# Side-chain swaps in a minibinder for a DUF1885 protein

The target was a DUF1885 domain-containing protein from Bacillales: MNRSIFVKLVKGSKQSEISLQQVKDLLHKYIEIFNKDGEQFDWDGYHNAVFPYNLEIKKEDDTEYLYLNAKDPLYNYILIGVGTEGDSSFIQIVIPDEDHCTIGDRQKAVEFARYLGKQLKAEVKLFNDRVMYFNPRK

The starting design was a 66-residue minibinder: MDFDDEDDELLAILEEYDFALFMRYTGKSAKNVKELLASLTPLERVMLKVGIRRARERLARERREQ

Predicted structure:
């Protein structure tokens, strides 16, 4: 079982490269967009359901990443990083192993990947190697 | 010195923190640490270290609450 989802920037994507800060900014936009739907709920309760993590930029050895640490017991944590493979740039979303990954973390990882893929017009390779395409064909 | 220092450091960390327990965390049946490490991207290696660190912090917190 793959532990990562990859959001790959390809020909037709909105940009050819992406920084970790840009990914962080896109996630803040995600929070903003989906919180507009929570007008009838306790703001803090609904806000936690939309994005149940505290987000930090961290560095381990030479790898800088986003650390999404759960603030809701239905979730645990997610790491998000950026990288290159050949001349292709990508975002990588890593979840905990099967024994420590909650259903919530798996679902949110897919939600984040779909959102990022749509925003960047990218290709998203899911945990099962299935690919979602968001780049325009015309 | 001419050696794979990062792999040796990670191996030492994994051996100290009960590697068998950690292998259950990864869901892999790798028989040796080198095969496991070779299968991971840099970010997945970070996830390994983060997982071990979080387990240590959880255990320490539980002791304080006894």
């Amino acid at each position: 079982m793959n532990r990562s989802i990859f959001v790959k920037l390809v020909k037709g994507s909105k940009q050819s490269e992406i920084s970790l800060q840009q990914v962080k900014d896109l996630l803040h936009k995600y929070i903003e967009i989906f919180n507009k739907d929570g007008e009838q709920f306790d703001w803090d309760g609904y806000h936690n359901a939309v994005f149940p993590y505290n987000l930090e930029i961290k560095k381990e050895d030479d790898t800088e990443y986003l650390y999404l640490n759960a603030k809701d017991p239905l979730y645990n944590y997610i790491l998000i990083g950026v990288g290159t493979e050949g001349d292709s740039s990508f975002i990588q979303i890593v979840i905990p192993d099967e024994d420590h990954c909650t259903i919530g973390d798996r679902q949110k990882a897919v939600e984040f990947a779909r959102y990022l893929g749509k925003q960047l017009k990218a290709e998203v390779k899911l945990f099962n190697d299935r690919v979602m395409y968001f780049n325009p064909r015309k | 010195m001419d050696f794979d220092d990062e792999d040796d450091e990670l191996l030492a960390i994994l051996e100290e923190y009960d590697f068998a327990l950690f292998m259950r965390y990864t869901g892999k049946s790798a028989k040796n640490v080198k095969e496991l490490l070779a299968s991971l991207t840099p970010l997945e290696r970070v996830m390994l270290k983060v997982g071990i660190r979080r387990a240590r912090e959880r255990l320490a917190r539980e002791r304080r609450e006894q």

All structures and binding effects here were predicted, and none came from measurements.

The binder's fourth helix lay across target strands bearing Y65, Y77, L79 and V94. Acidic target residues flanked this hydrophobic patch: E60 and D61 on one side, and a loop from D97 to H100, near the binder's second helix, on the other. Each mutant was built from and compared with the best design so far, called the reference. Swap positions always belong to the binder.

## F to V at position 22

With this swap, the binder was predicted to bind more readily. Neither side chain at this second-helix position touched the target steadily. Binder E44 gained a hydrogen bond to target Q92 and lost its packing against V94, so any benefit was probably indirect. The mutant became the reference.

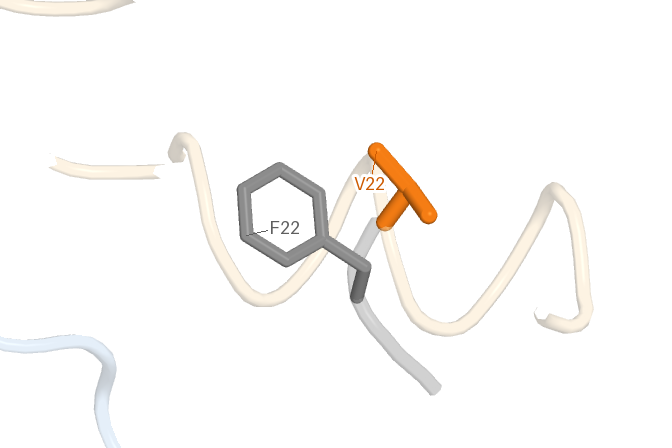
F to V at position 22, with the old binder overlaid on the new pose and no target residue close enough to draw; close-ups show old side chains gray, new ones orange and target residues blue. In every panel, a dashed line is a polar contact in that particular model; a bond that most other predictions lack is treated as absent in the text.

## E to H at position 44, M to I at 47, K to N at 49, R to L at 54

Predicted recognition was far poorer than in the reference, with no reliable pose. All four original residues had engaged the target: E44 hydrogen-bonded to S4 and Q92, M47 sat in the hydrophobic patch, K49 paired with D61, and R54 hydrogen-bonded to Y67, N69 and N76. No single swap could be blamed.

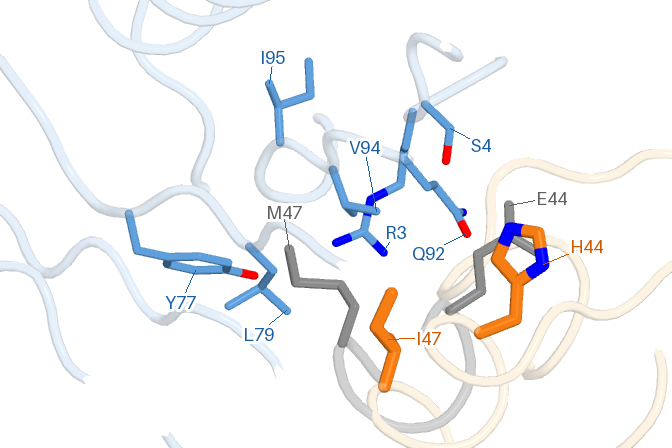
M to I at position 47 and E to H at 44, with target S4, Y77, L79, Q92 and V94.

## D to N at position 2, E to A at 6, Y to I at 25, T to M at 26

Modelled binding deteriorated sharply, and the binder's placement became uncertain. Binder Y25 had rested against target D97, T26 had grazed R3, and D2 had no steady contact. Removing binder E6 from near the acidic D61 and D62 might have eased repulsion, but any benefit was hidden.

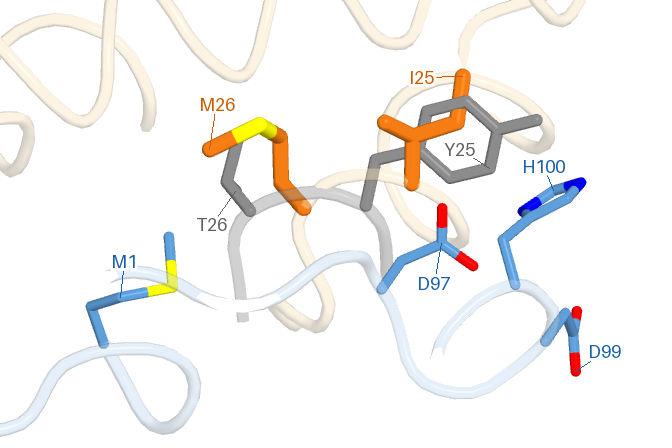
Y to I at position 25 and T to M at 26, with target M1, D97, D99 and H100.

## R to A at position 24, K to I at 49

This mutant's predicted affinity trailed the reference's, and its pose was unreliable. Binder R24 had formed a salt bridge with target D99, and K49 another with D61. Losing positive charge at both acidic flanks was a plausible cause.

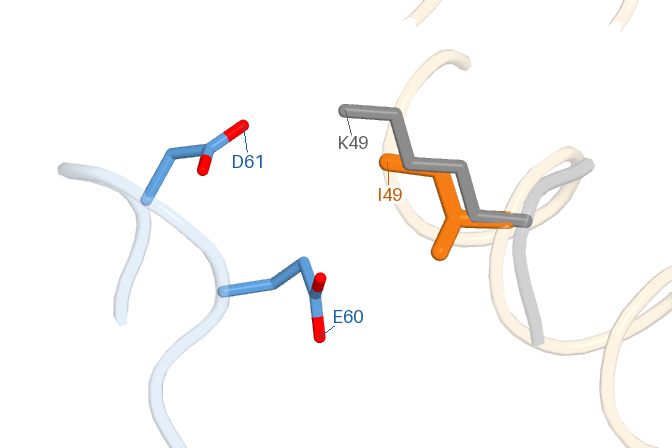
K to I at position 49, with target E60 and D61.

## D to E at position 8, T to S at 26, V to I at 50, I to L at 52

Once these swaps were made, the binder was expected to grip more tightly. Binder I50, one carbon larger than valine, packed against target Y77 and L79, which V50 had only brushed. Positions 8 and 52 stayed out of contact, and S26 still grazed target R3. Binder Y25 gained a hydrogen bond to target D99, while R54 lost one to N69. Credit could not be divided, and all four swaps entered the reference.

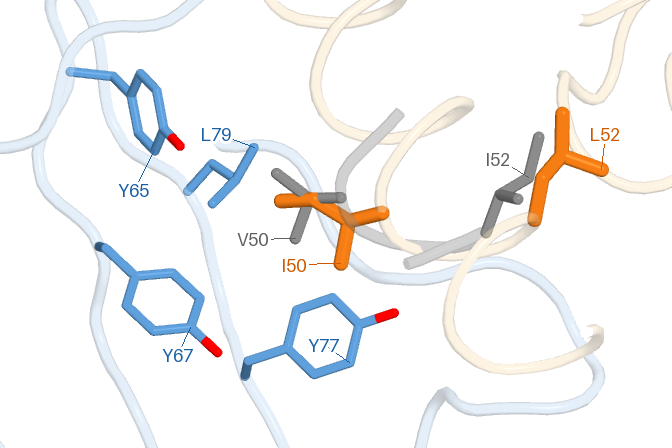
V to I at position 50 and I to L at 52, with target Y65, Y67, Y77 and L79.

## G to E at position 51

This swap made for a worse predicted binder. Where glycine had hardly reached the target, glutamate hydrogen-bonded to Y77 and H100 and pressed against D97. Meanwhile, binder Y25 lost contact with target D99. Added bulk and negative charge beside an acidic loop may have outweighed the new bonds.

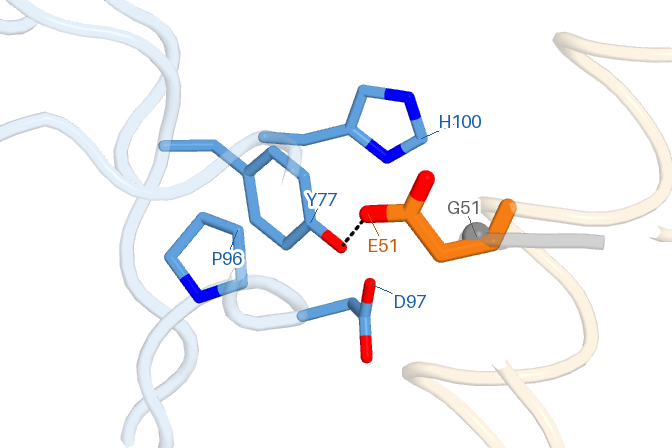
G to E at position 51, with target Y77, P96, D97 and H100.

## R to A at position 24, L to H at 43, R to Q at 53, A to R at 55

The binder was now predicted to bind far less readily, and no dependable pose emerged. Binder R24 had paired with target E98 and D99, and R53 with E60, while A55 had skimmed H100. The swaps also put polar histidine where L43 had nestled against target Y65, L79 and V94. Lost charge pairs and poorer packing could both have contributed.

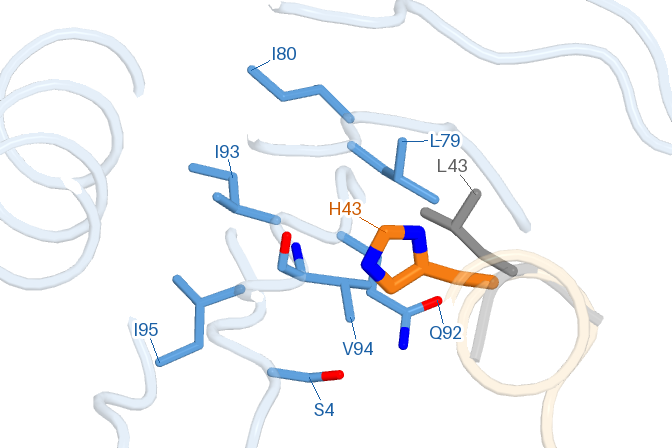
L to H at position 43, overlaid on the earlier pose, with target L79, I80, Q92 and V94.

## M to L at position 47

Computed recognition was far poorer than in the reference. Methionine had contacted target Y77, L79, V94, I95 and P96; leucine lost L79 and I95 and picked up R3. Both side chains are hydrophobic, so the pocket apparently favored methionine's longer, flexible, unbranched shape.

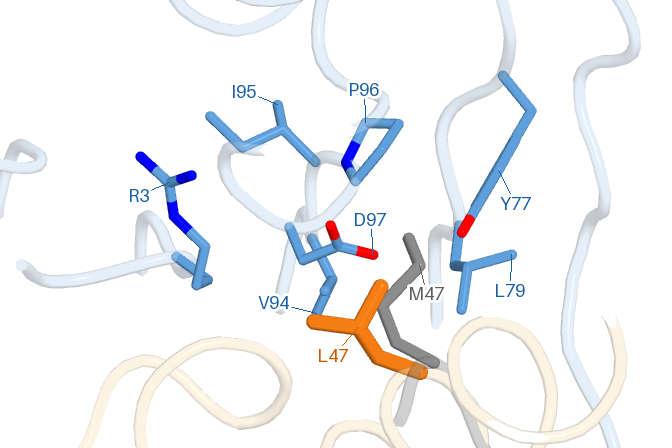
M to L at position 47, with target R3, Y77, L79, V94, I95 and P96.

## Y to I at position 25, S to T at 26

Predicted binding deteriorated against the reference. Isoleucine kept tyrosine's contact with target D97 but lost H100 and D99, including the hydrogen bond. Threonine only brushed target M1 and R3. Binder M47 also lost contact with target Y77, hinting at a shift in the main interface.

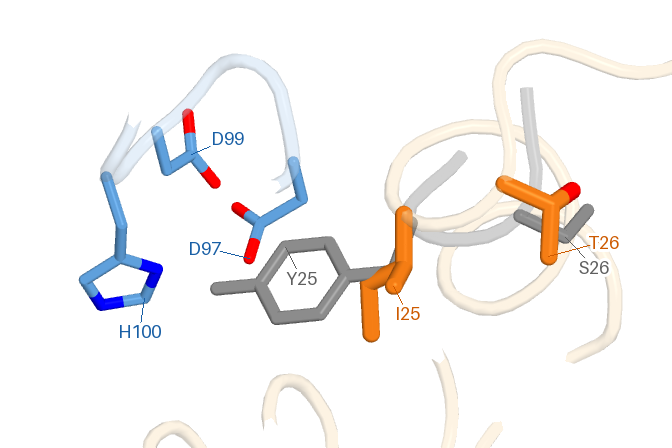
Y to I at position 25 and S to T at 26, with target D97, D99 and H100.

## E to A at position 6, G to E at 51

The modelled affinity fell short of the reference's. Alanine removed a negative charge near target D62, but E51 again pressed against target D97 and bonded to Y77 and H100. Easing that peripheral repulsion did not rescue the glutamate.

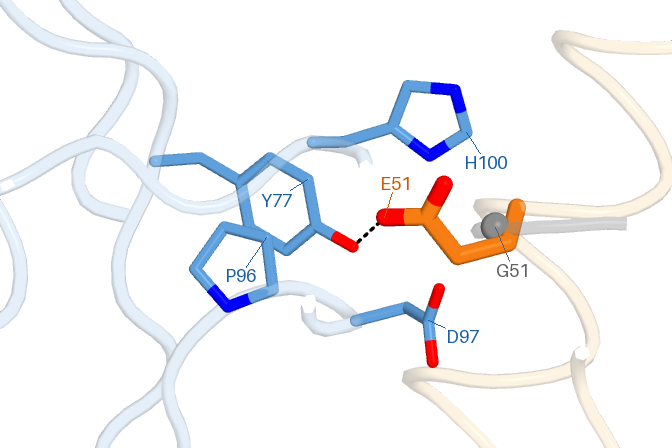
G to E at position 51, with target Y77, P96, D97 and H100.

## Y to I at position 25

This mutant was expected to grip about as tightly as the reference, which was kept. Isoleucine again touched only target D97, so tyrosine's contacts with D99 and H100 appeared dispensable. The earlier setback with T26 therefore probably reflected threonine or the combination.

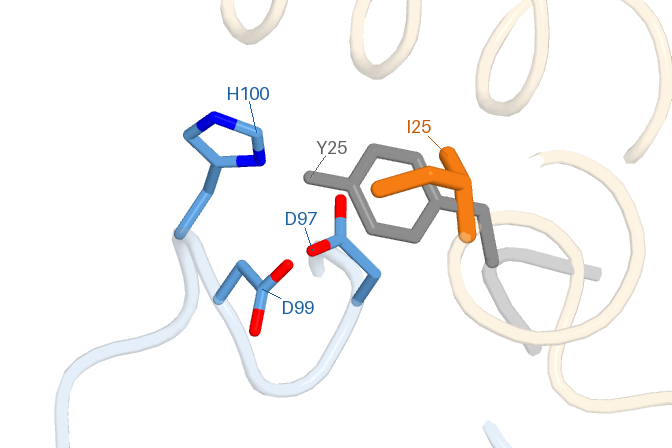
Y to I at position 25, with target D97, D99 and H100.

## I to D at position 50

The swap left predicted binding about unchanged and was not kept. Aspartate lost isoleucine's packing against target L79 but stayed against Y77 and hydrogen-bonded to it, perhaps in compensation. This position evidently did not require a hydrophobic residue.

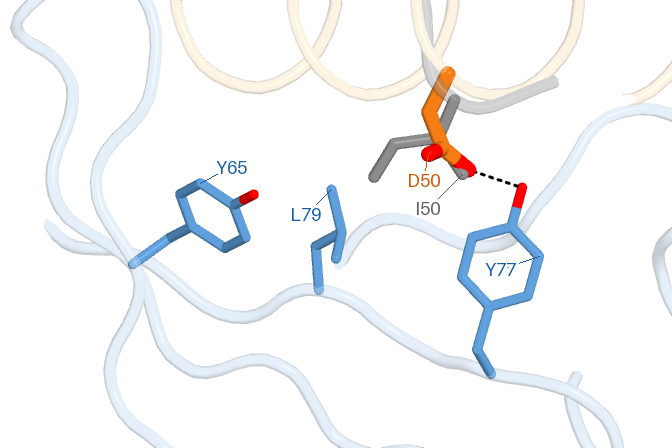
I to D at position 50, with target Y65, Y77 and L79.

## I to M at position 13, G to E at 51

The binder was computed to bind less readily. Position 13, in the first helix, made no steady contact either way. Binder E51 again bonded to target Y77 and H100, with its charge close to D97. That fitted the idea that glutamate suited this acidic neighborhood poorly.

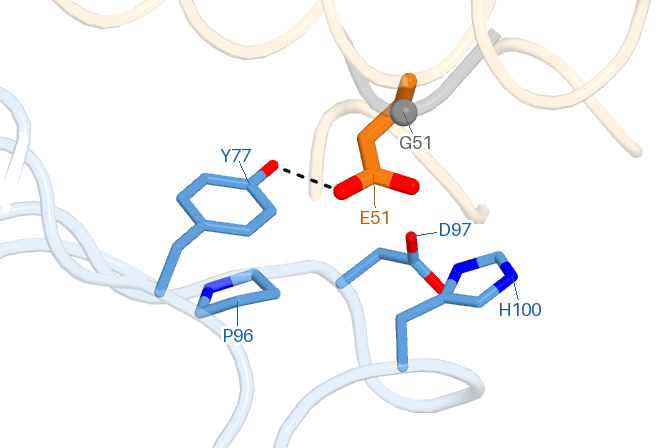
G to E at position 51, with target Y77, P96, D97 and H100.

## L to Y at position 43

Predicted recognition was poorer than in the reference. Tyrosine reached target T63, G81 and V82, hydrogen-bonding to the V82 backbone, but gave up leucine's contacts with I80 and V94. Binder E44 also lost target V94, and I50 lost L79. The larger ring may have disturbed the helix's seating.

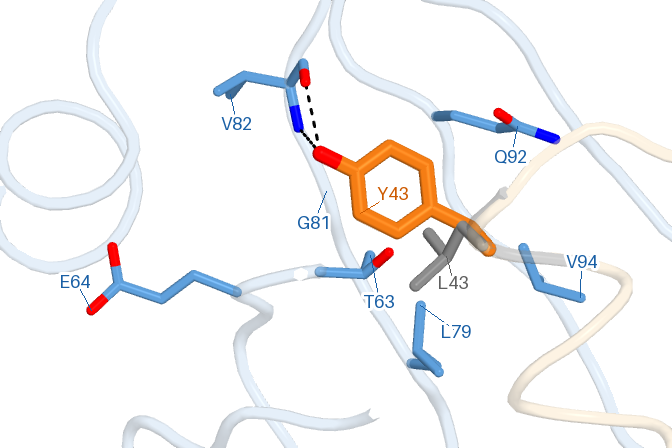
L to Y at position 43, with target T63, L79, G81, V82, Q92 and V94.

## Y to F at position 17, E to R at 57

Modelled binding improved, and this mutant became the reference. Neither the loop position 17 nor the fourth-helix position 57 touched the target steadily, before or after. Binder E9 no longer sat near target D61, and a less negative binder might suit this acidic site, but direct contacts did not explain the gain.

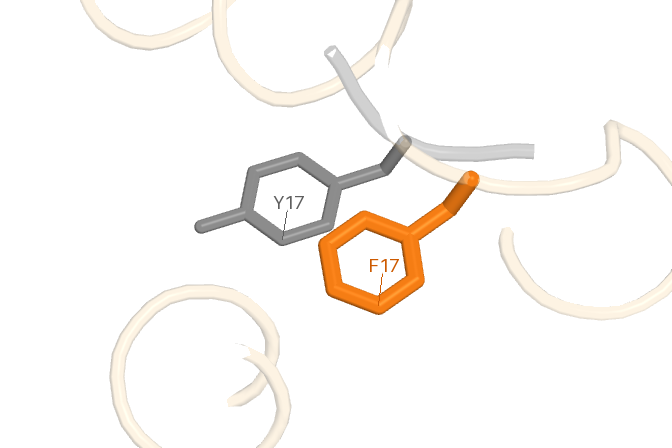
Y to F at position 17, with no target residue close enough to draw.

## E to A at position 9, Y to I at 25, S to T at 26, M to Q at 47

The predicted affinity trailed the reference's by a wide margin. Polar glutamine kept only target V94 among methionine's partners, making it a likely contributor. However, the I25 and T26 pair had already fared poorly, and again held the target's D97 without D99 or H100. Removing binder E9 from near target E60 did not compensate.

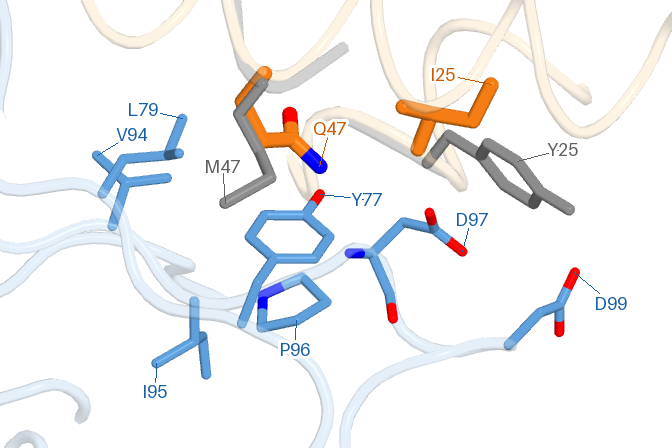
M to Q at position 47 and Y to I at 25, with target Y77, L79, V94, D97 and D99.

## The final design

The best design overall carried E8, F17, V22, S26, I50, L52 and R57. It had a confidently modelled interface and was predicted to bind far better than the start.

Its sequence was: MDFDDEDEELLAILEEFDFALVMRYSGKSAKNVKELLASLTPLERVMLKIGLRRARRRLARERREQ

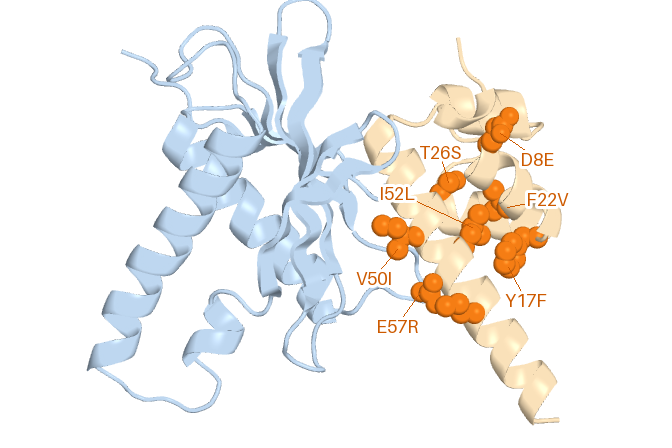
The final complex, with the target pale blue, the binder pale orange and side chains that differ from the start as orange spheres.

## What the target wanted

The predictions favored a fourth helix with binder L43, V46 and M47 against the target's hydrophobic strands. Methionine at 47 mattered most clearly, and leucine was preferred over tyrosine at 43. Position 50 accepted isoleucine or aspartate, and position 25 tyrosine or isoleucine.

Around this core, the favored designs kept binder R24 by target D99, and K49 and R53 by E60 and D61. Binder T41, E44 and R54 supplied hydrogen bonds. Of these polar residues, those that were swapped changed only in groups, so their individual worth remained uncertain.

The predictions argued against replacing G51 with glutamate, reshaping M47, or removing several charge pairs at once. Extra hydrogen bonds did not guarantee better predicted binding, and some gains came from positions with no steady target contact.